Substitutions at the interface between a nanobody and an Mrr-like N-terminal domain protein

The target is a restriction system protein from a Poribacteria bacterium that contains an Mrr-like N-terminal domain; the sequence used may represent a single domain. The binding site spans a helical surface and nearby loops, mixing charged and nonpolar side chains. All structures and binding effects described here are predicted by computation, and none is measured in a laboratory.

Target sequence: MSITGKKELEKPILEILADGKEWERMALVVELASRLSLTDAELSEGLGGRHAETISKSKLYRYANRAMEDLQVDGFIENPEHGIWRIKT

Starting nanobody (VHH) sequence: QVQLVESGGGLVQPRGSLRLSCAASGFVSSIIFTSWYRQAPGKEREMVSTILSETGRTNYSDSVKGRFTISRDNAKNTVYLHMNSLKPEDTAVYYCNAVTLKEKPWGQGTQVTVSS

Folding the sequences together gives this model.
Amino acid sequence: MSITGKKELEKPILEILADGKEWERMALVVELASRLSLTDAELSEGLGGRHAETISKSKLYRYANRAMEDLQVDGFIENPEHGIWRIKT
Amino acid sequence: QVQLVESGGGLVQPRGSLRLSCAASGFVSSIIFTSWYRQAPGKEREMVSTILSETGRTNYSDSVKGRFTISRDNAKNTVYLHMNSLKPEDTAVYYCNAVTLKEKPWGQGTQVTVSS
Repeated sequence: MSITGKKELEKPILEILADGKEWERMALVVELASRLSLTDAELSEGLGGRHAETISKSKLYRYANRAMEDLQVDGFIENPEHGIWRIKT
Repeated sequence: QVQLVESGGGLVQPRGSLRLSCAASGFVSSIIFTSWYRQAPGKEREMVSTILSETGRTNYSDSVKGRFTISRDNAKNTVYLHMNSLKPEDTAVYYCNAVTLKEKPWGQGTQVTVSS
């Protein structure tokens, strides 16, 4: 499944955070990749058609961060400490 | 808009069972997941259980795992909490909550009292 933008990630991010637990950012992104059934090729896709040599350079990571920022601003999730995320009740 | 109505609370003996219902109405197809929370007097509200709408994946707090089961009847747009092996510590107001991309509605709550 090719990721085309941040908006399609909002629902699966909320589904991960539905357990009410705290998630470290990279752990959340790895879980997101698993739930979306992304292949190694898809995980290696960077922005602008570049090869991503690490997950942190991938489209998934970049779009997930942007989606999480939007969800935080909209009051759905919170960042209780650096790099830690959870559903906001 | 989504509205939630809980029912099924009451007084029950220890080791007894009870089924709570959370009936959803309105734009129910927008619900991403539904959760049960509870709040005992003098305590903070805590998550009890959650069910995802599309996959049916469930999660439970450690305090209820093995005793409570969350389920969904899609035909009735209703989420259930099946509570077994009830303890006095389960005494609380139980709230249903849903999350969509637009809102996080709550029900009014239903009282569960487990006699000691």

Residues are numbered sequentially along each chain, not by an antibody scheme. In the starting binder, CDR1 places Ile32 against target Lys11 and Glu15, and Phe33 against target Leu14, Ala18 and Ile87. CDR2 meets target Lys11, Glu15, Ala18, Asp19 and Arg35, while CDR3 reaches target Glu10, Gly75, Phe76 and Lys88. Framework residues Tyr37 and Met47 rest on target Thr89 and Asp19, respectively. All substitutions are in the binder, and each trial is built on and compared with the incumbent, the best design so far.

Trial 1 changes Leu52 to Phe in CDR2, and predicted binding is far weaker. The leucine lies against target Glu15, whereas the variant cannot be placed reliably on the target. The rigid ring may be too bulky here, although no dependable contacts are available to confirm this.

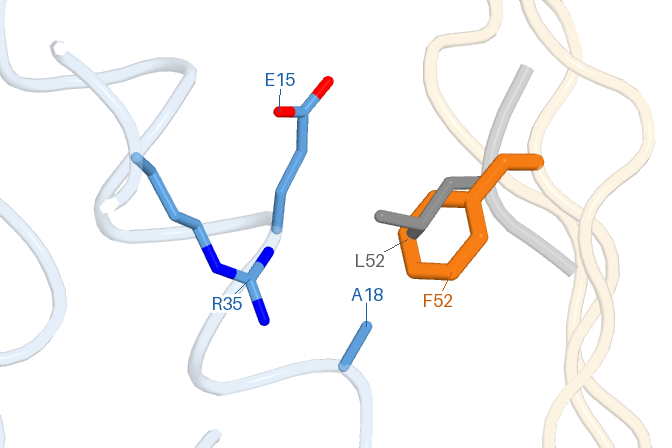
Leu52 to Phe near target Glu15, Ala18 and Arg35, with the old side chain gray, the new one orange and target residues blue. Here and below, any dashes link polar atoms that lie close in one sampled model; a bond that most other predictions lack is treated as absent in the text.

Trial 2 combines Thr100 to Leu and Leu101 to Tyr in CDR3, and it underperforms in silico. Position 100 is peripheral, with threonine grazing target Leu14 and Phe76 and leucine grazing only Phe76. At position 101, contact shifts from target Glu10 to Lys7. The longer tyrosine may fit the original spot poorly, but the two substitutions are not separated.

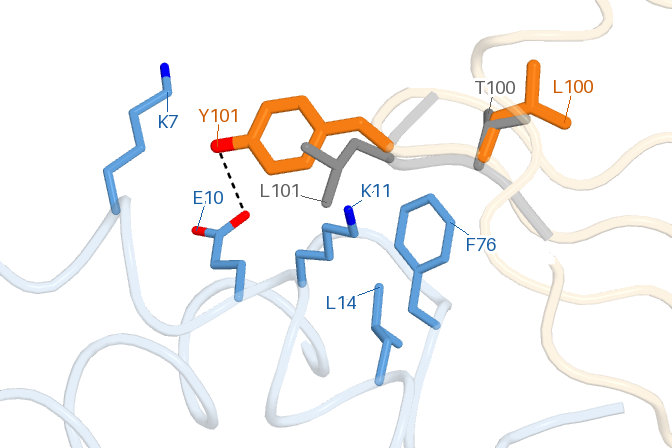
Leu101 to Tyr and Thr100 to Leu, with target Lys7, Glu10, Leu14 and Phe76.

Trial 3, with Ile32 to Leu, Asn59 to Ser and Leu101 to Ile, scores below the incumbent. In CDR1, Leu32 keeps target Lys11 but exchanges Glu15 for Leu14, and in CDR2, Ser59 still meets target Asp19. Ile101 only brushes target Glu10, Leu14 and Phe76, where leucine rested against Glu10. Leucine and isoleucine differ only in branching, so side-chain shape may contribute to the loss.

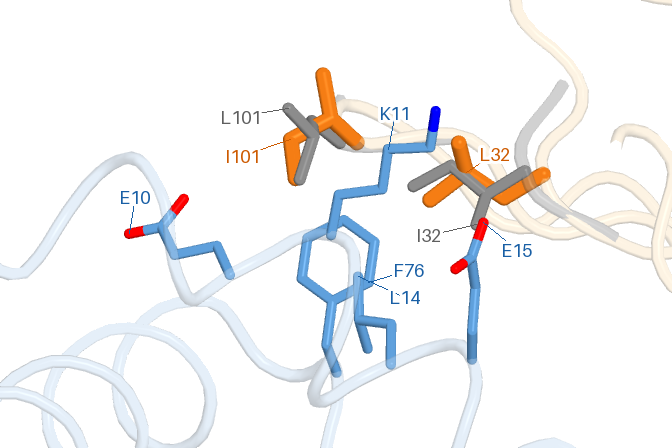
Ile32 to Leu and Leu101 to Ile, with target Glu10, Lys11, Leu14 and Glu15.

Trial 4 pairs Leu52 to Phe with Arg57 to Thr in CDR2 and is much less likely to bind, by the model. Phe52 touches target Glu15 and Ala18. Thr57 removes a positive charge from beside target Arg35 but finds no lasting partner. Binder Thr50 and Asn59 also lose target Ala18 and Asp19, which suggests that the ring may displace neighboring parts of CDR2.

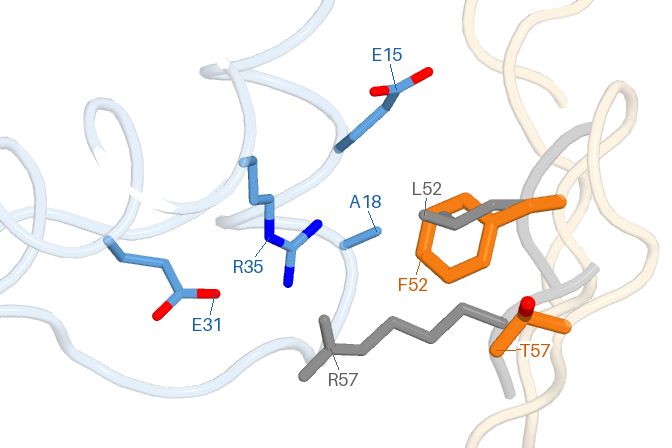
Leu52 to Phe and Arg57 to Thr, with target Glu15, Ala18, Glu31 and Arg35.

In trial 5, Leu52 to His scores far below the incumbent. Histidine retains the contact with target Glu15, and binder Leu101 and Trp106 gain contacts with target Lys11 and Thr89, so the contacts alone do not explain the loss. Taken with phenylalanine, the result suggests that a flat ring is a poor replacement for leucine here.

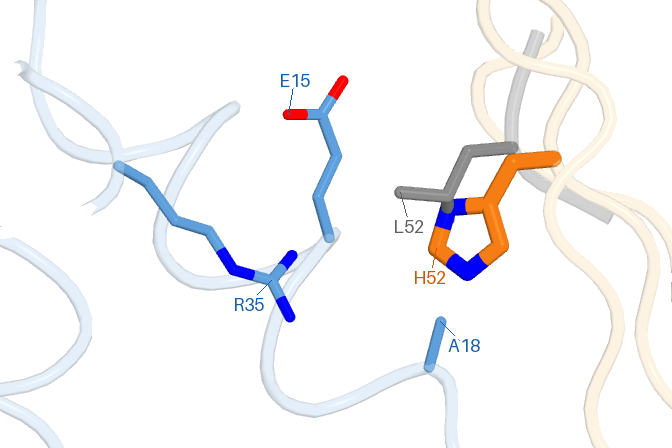
Leu52 to His beside target Glu15, Ala18 and Arg35.

Trial 6 introduces Arg57 to Tyr, Thr100 to Ser and Lys104 to Pro, and predicted binding is weaker. Tyr57 has no persistent contact where arginine met target Arg35, and Ser100 remains marginal near target Phe76. In CDR3, Lys104 lies along Phe76 and hydrogen bonds to the backbone of target Gly75 and Lys88. Proline does neither, which is one plausible source of the decline.

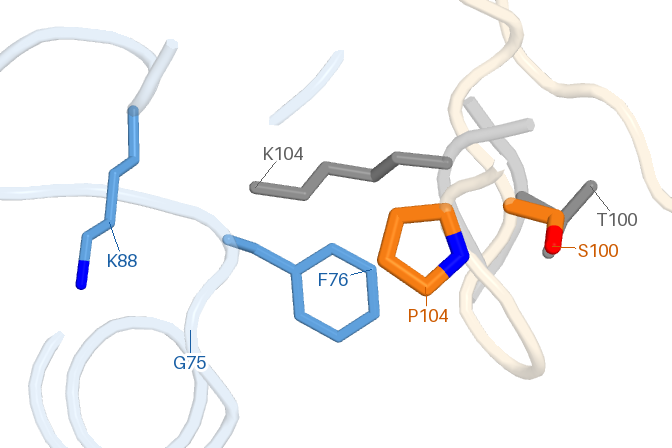
Lys104 to Pro and Thr100 to Ser, with target Gly75, Phe76 and Lys88.

Trial 7 carries Phe33 to Leu, Leu52 to Glu and Lys104 to Ser, and it underperforms severely in silico. No reliable complex emerges. The substitutions remove the ring that spans target Leu14, Ala18 and Ile87, put an acid at the position facing target Glu15, and shorten the side chain over target Phe76. Any of these could be costly.

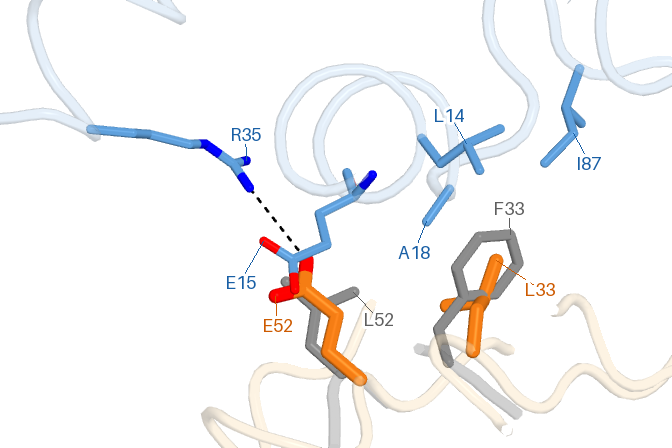
Phe33 to Leu and Leu52 to Glu, with target Leu14, Glu15, Ala18 and Ile87.

Trial 8 changes only Phe33 to Ser, and the variant is far less likely to bind, by the model. Its position on the target becomes uncertain. A small, polar serine presumably cannot cover the nonpolar patch of target Leu14, Ala18 and Ile87, which points to the phenylalanine as a hydrophobic anchor.

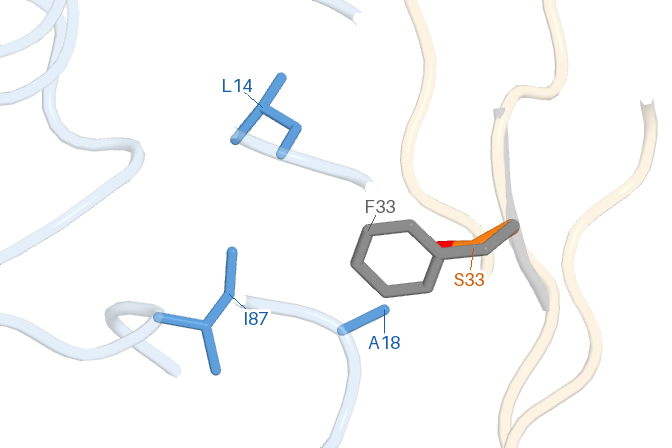
Phe33 to Ser, laid onto the earlier design's pose, with target Leu14, Ala18 and Ile87.

In trial 9, Phe33 to Leu, Glu54 to Asp and Lys102 to Arg together score far below the incumbent. Beforehand, Glu54 in CDR2 forms a salt bridge with target Lys11, and Lys102 in CDR3 skims target Phe76; afterward, there is no trustworthy binding geometry. Loss of the Phe33 ring is the likeliest cause, given the preceding trials, though it is not isolated here.

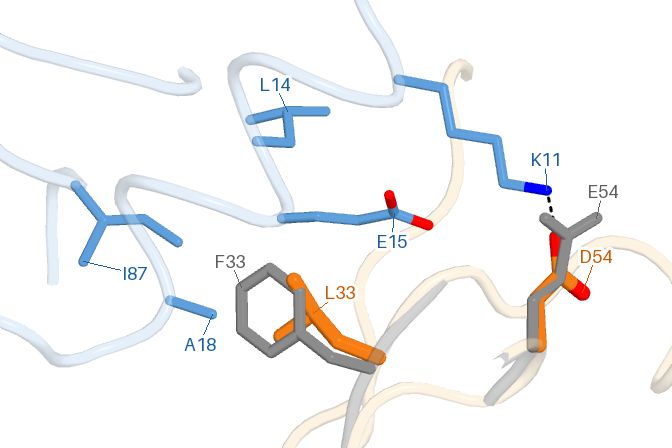
Phe33 to Leu and Glu54 to Asp, with target Lys11, Leu14, Ala18 and Ile87.

Trial 10 combines Glu54 to Asp, Val99 to Ala and Leu101 to Phe, and predicted binding is much weaker. Asp54 preserves the salt bridge with target Lys11, and Phe101 spreads from target Glu10 onto Lys11 and Leu14. However, Ala99 falls short of target Phe76, which valine reached, and binder Lys104 loses its hydrogen bond to target Gly75. Poorer seating of CDR3 may outweigh the ring's wider reach.

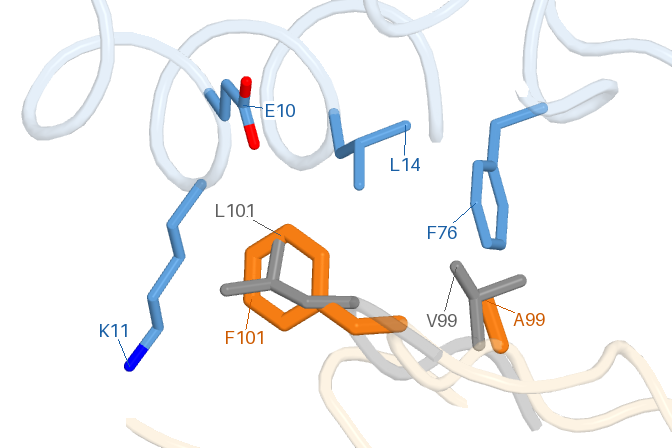
Leu101 to Phe and Val99 to Ala, with target Glu10, Lys11, Leu14 and Phe76.

Trial 11 combines Asn59 to Pro and Lys102 to Glu, and it outperforms the starting design in silico, becoming the incumbent. Pro59 keeps the contact with target Asp19, and Glu102 stays at the fringe of target Phe76. Elsewhere, binder Leu52 gains target Ala18 and binder Leu101 gains target Lys11. Proline may restrain the end of CDR2, or the charge reversal may help electrostatically, but neither can be credited alone.

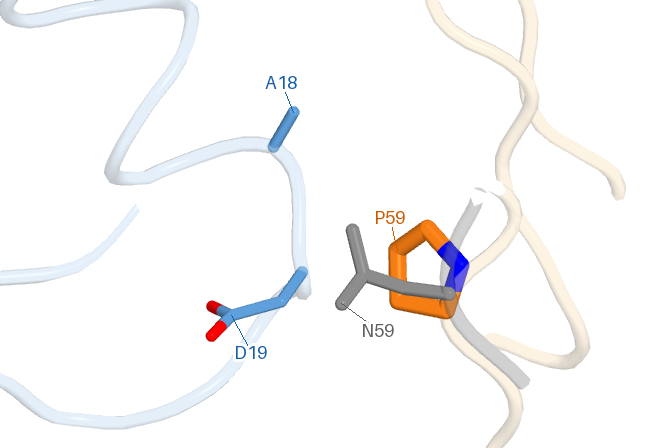
Asn59 to Pro beside target Ala18 and Asp19.

Trial 12, with Thr50 to Ile, Glu54 to Asp and Glu102 to Leu, scores far below the new incumbent. In that incumbent, Thr50 of CDR2 sits against target Ala18 and hydrogen bonds to its backbone, Glu54 pairs with target Lys11, and Glu102 is peripheral. The variant has no well-defined placement. Isoleucine is larger than threonine and lacks its hydroxyl, making position 50 a reasonable suspect.

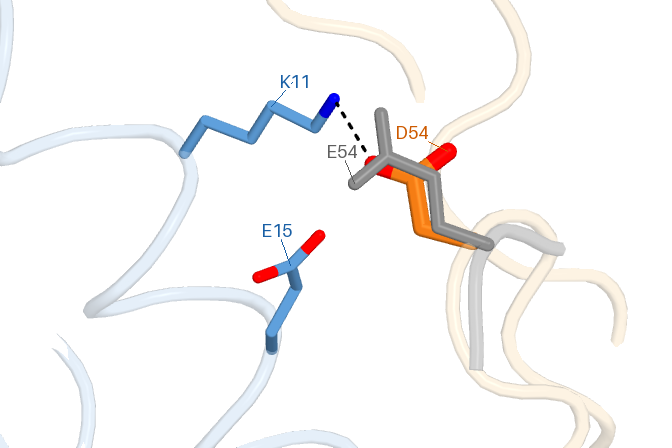
Glu54 to Asp beside target Lys11 and Glu15.

In trial 13, Ile32 to Lys makes predicted binding far weaker. Isoleucine rests against target Lys11 and Glu15, but the lysine variant yields no credible complex. Although lysine could in principle pair with Glu15, it would also bring a like charge toward Lys11. Charged residues have nonpolar stems, and these may be what the isoleucine exploits.

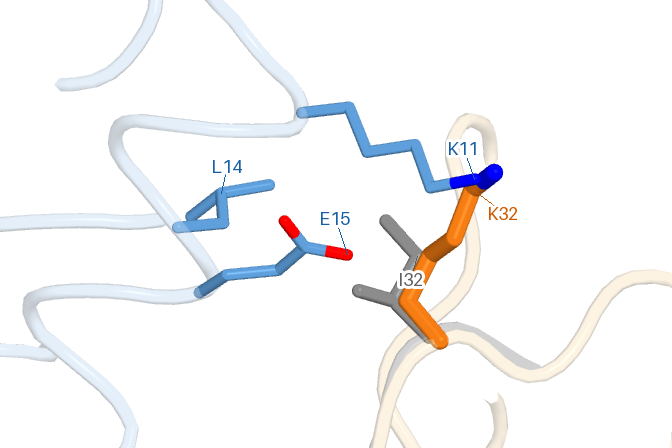
Ile32 to Lys, laid onto the earlier design's pose, with target Lys11, Leu14 and Glu15.

Trial 14 changes Thr50 to Met and underperforms by a wide margin in silico. The bound arrangement is again unresolved. Methionine, like isoleucine, adds bulk and removes the hydroxyl next to target Ala18. This single substitution supports a preference for a small hydrogen-bonding residue, without distinguishing size from polarity.

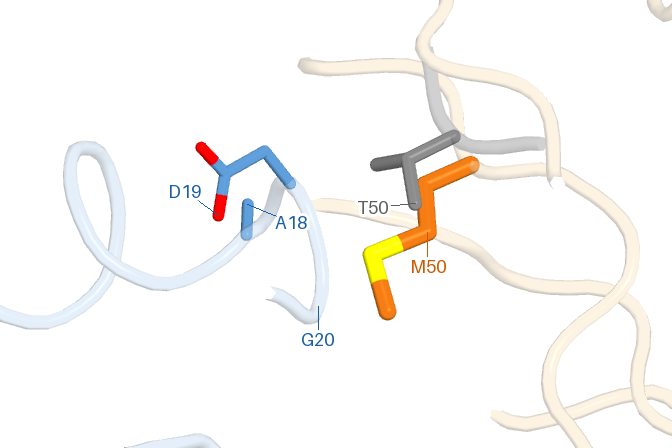
Thr50 to Met beside target Ala18, Asp19 and Gly20.

Trial 15 changes Lys104 to Arg, and the variant is more likely to bind, by the model, so it is carried forward. Arginine keeps the contact with target Phe76 and the hydrogen bond to the backbone of target Lys88, but loses the bond to Gly75. The contacts do not account for the gain, although a flat guanidinium group might sit well against the aromatic ring.

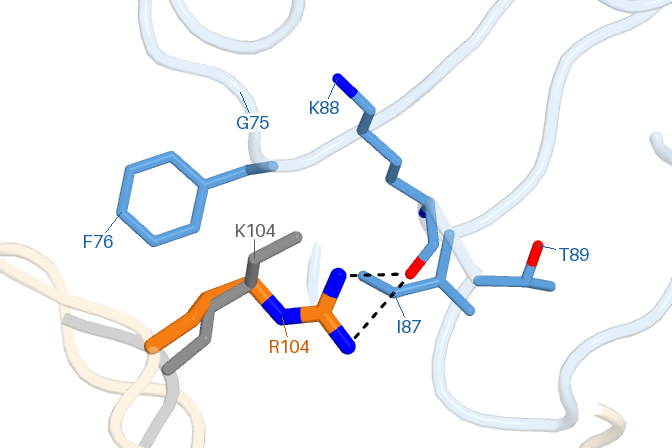
Lys104 to Arg among target Gly75, Phe76, Ile87, Lys88 and Thr89.

Trial 16 introduces Glu54 to Asp, Arg57 to Gln and Arg104 to Met; it scores above the incumbent and replaces it. Asp54 retains the salt bridge with target Lys11 and remains near the like charge of target Glu15. Neutral Gln57 only grazes target Arg35, removing a close pair of positive charges. Met104 stays on target Phe76 without the hydrogen bond to target Lys88. Reduced repulsion and nonpolar packing could both contribute, but their shares are unknown.

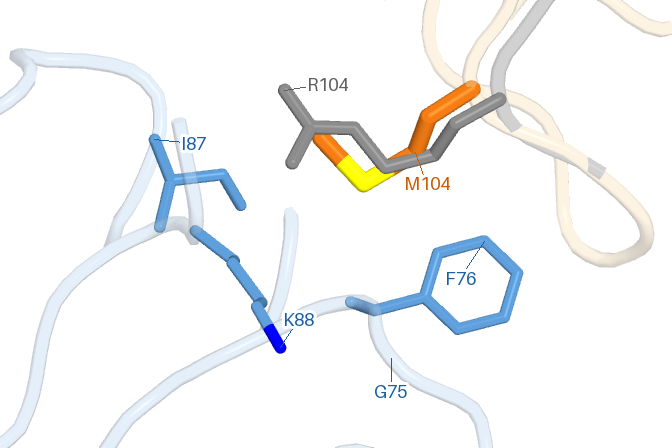
Arg104 to Met among target Gly75, Phe76, Ile87 and Lys88.

In trial 17, Glu102 to Asp and Met104 to Arg leave predicted binding essentially unchanged, and the incumbent is kept. Position 102 still skims target Phe76, while Arg104 lies against that ring and restores the backbone hydrogen bond to target Lys88. Unless the two substitutions offset each other, arginine and methionine serve about equally, suggesting that the previous gain owes more to position 54 or 57.

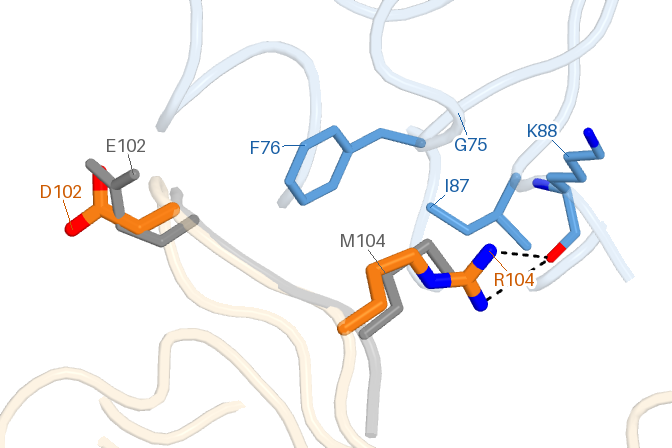
Met104 to Arg and Glu102 to Asp, with target Gly75, Phe76, Ile87 and Lys88.

Trial 18 pairs Gln57 to Arg with Met104 to Asn and scores far below the incumbent. Arg57 brings positive charge back beside target Arg35. Asn104 still touches target Phe76 but is shorter and more polar than methionine. Renewed repulsion, poorer coverage of the ring, or both could explain the loss, which occurs despite a new contact between binder Trp106 and target Thr89.

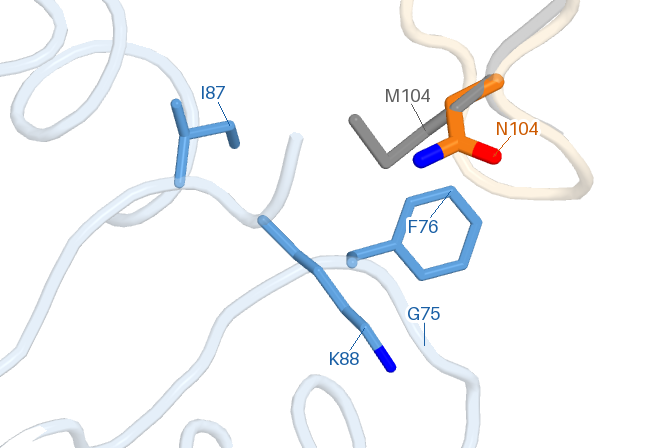
Met104 to Asn among target Gly75, Phe76, Ile87 and Lys88.

The best design overall is that of trial 16, which scores far above the start and has a confidently predicted interface. Relative to the start, it carries Glu54 to Asp, Arg57 to Gln, Asn59 to Pro, Lys102 to Glu and Lys104 to Met.

Final nanobody sequence: QVQLVESGGGLVQPRGSLRLSCAASGFVSSIIFTSWYRQAPGKEREMVSTILSDTGQTPYSDSVKGRFTISRDNAKNTVYLHMNSLKPEDTAVYYCNAVTLEEMPWGQGTQVTVSS

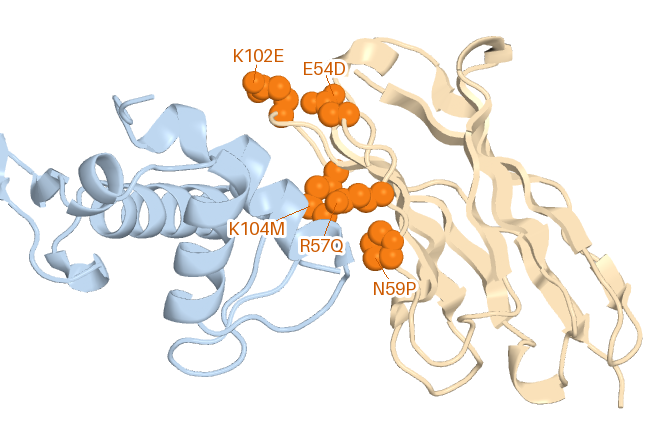
The whole final complex, with the target pale blue, the binder pale orange and side chains that differ from the start as orange spheres.

The predictions favor a binder that fits closely around target Leu14, Glu15 and Ala18. They call for phenylalanine at binder position 33 over target Leu14, Ala18 and Ile87, aliphatic Ile32 and Leu52 against target Glu15, and a small Thr50 that hydrogen bonds to the backbone of target Ala18. An acid at position 54 pairs with target Lys11. In CDR3, Val99 and Leu101 are best retained, and position 104 appears to suit a long side chain, methionine or arginine, against target Phe76. Neutral Gln57 near target Arg35, Pro59 on target Asp19 and Glu102 are also favored, though each is supported only in combination with other substitutions.

The predictions argue against losing the ring at binder position 33, adding a ring at 52, enlarging 50 or placing lysine at 32. With less certainty, they also disfavor alanine at 99, aromatic residues at 101, short side chains at 104 and a positive charge at 57. Additional contacts do not reliably strengthen predicted binding on this surface, where the size, shape and charge of each side chain appear to matter more.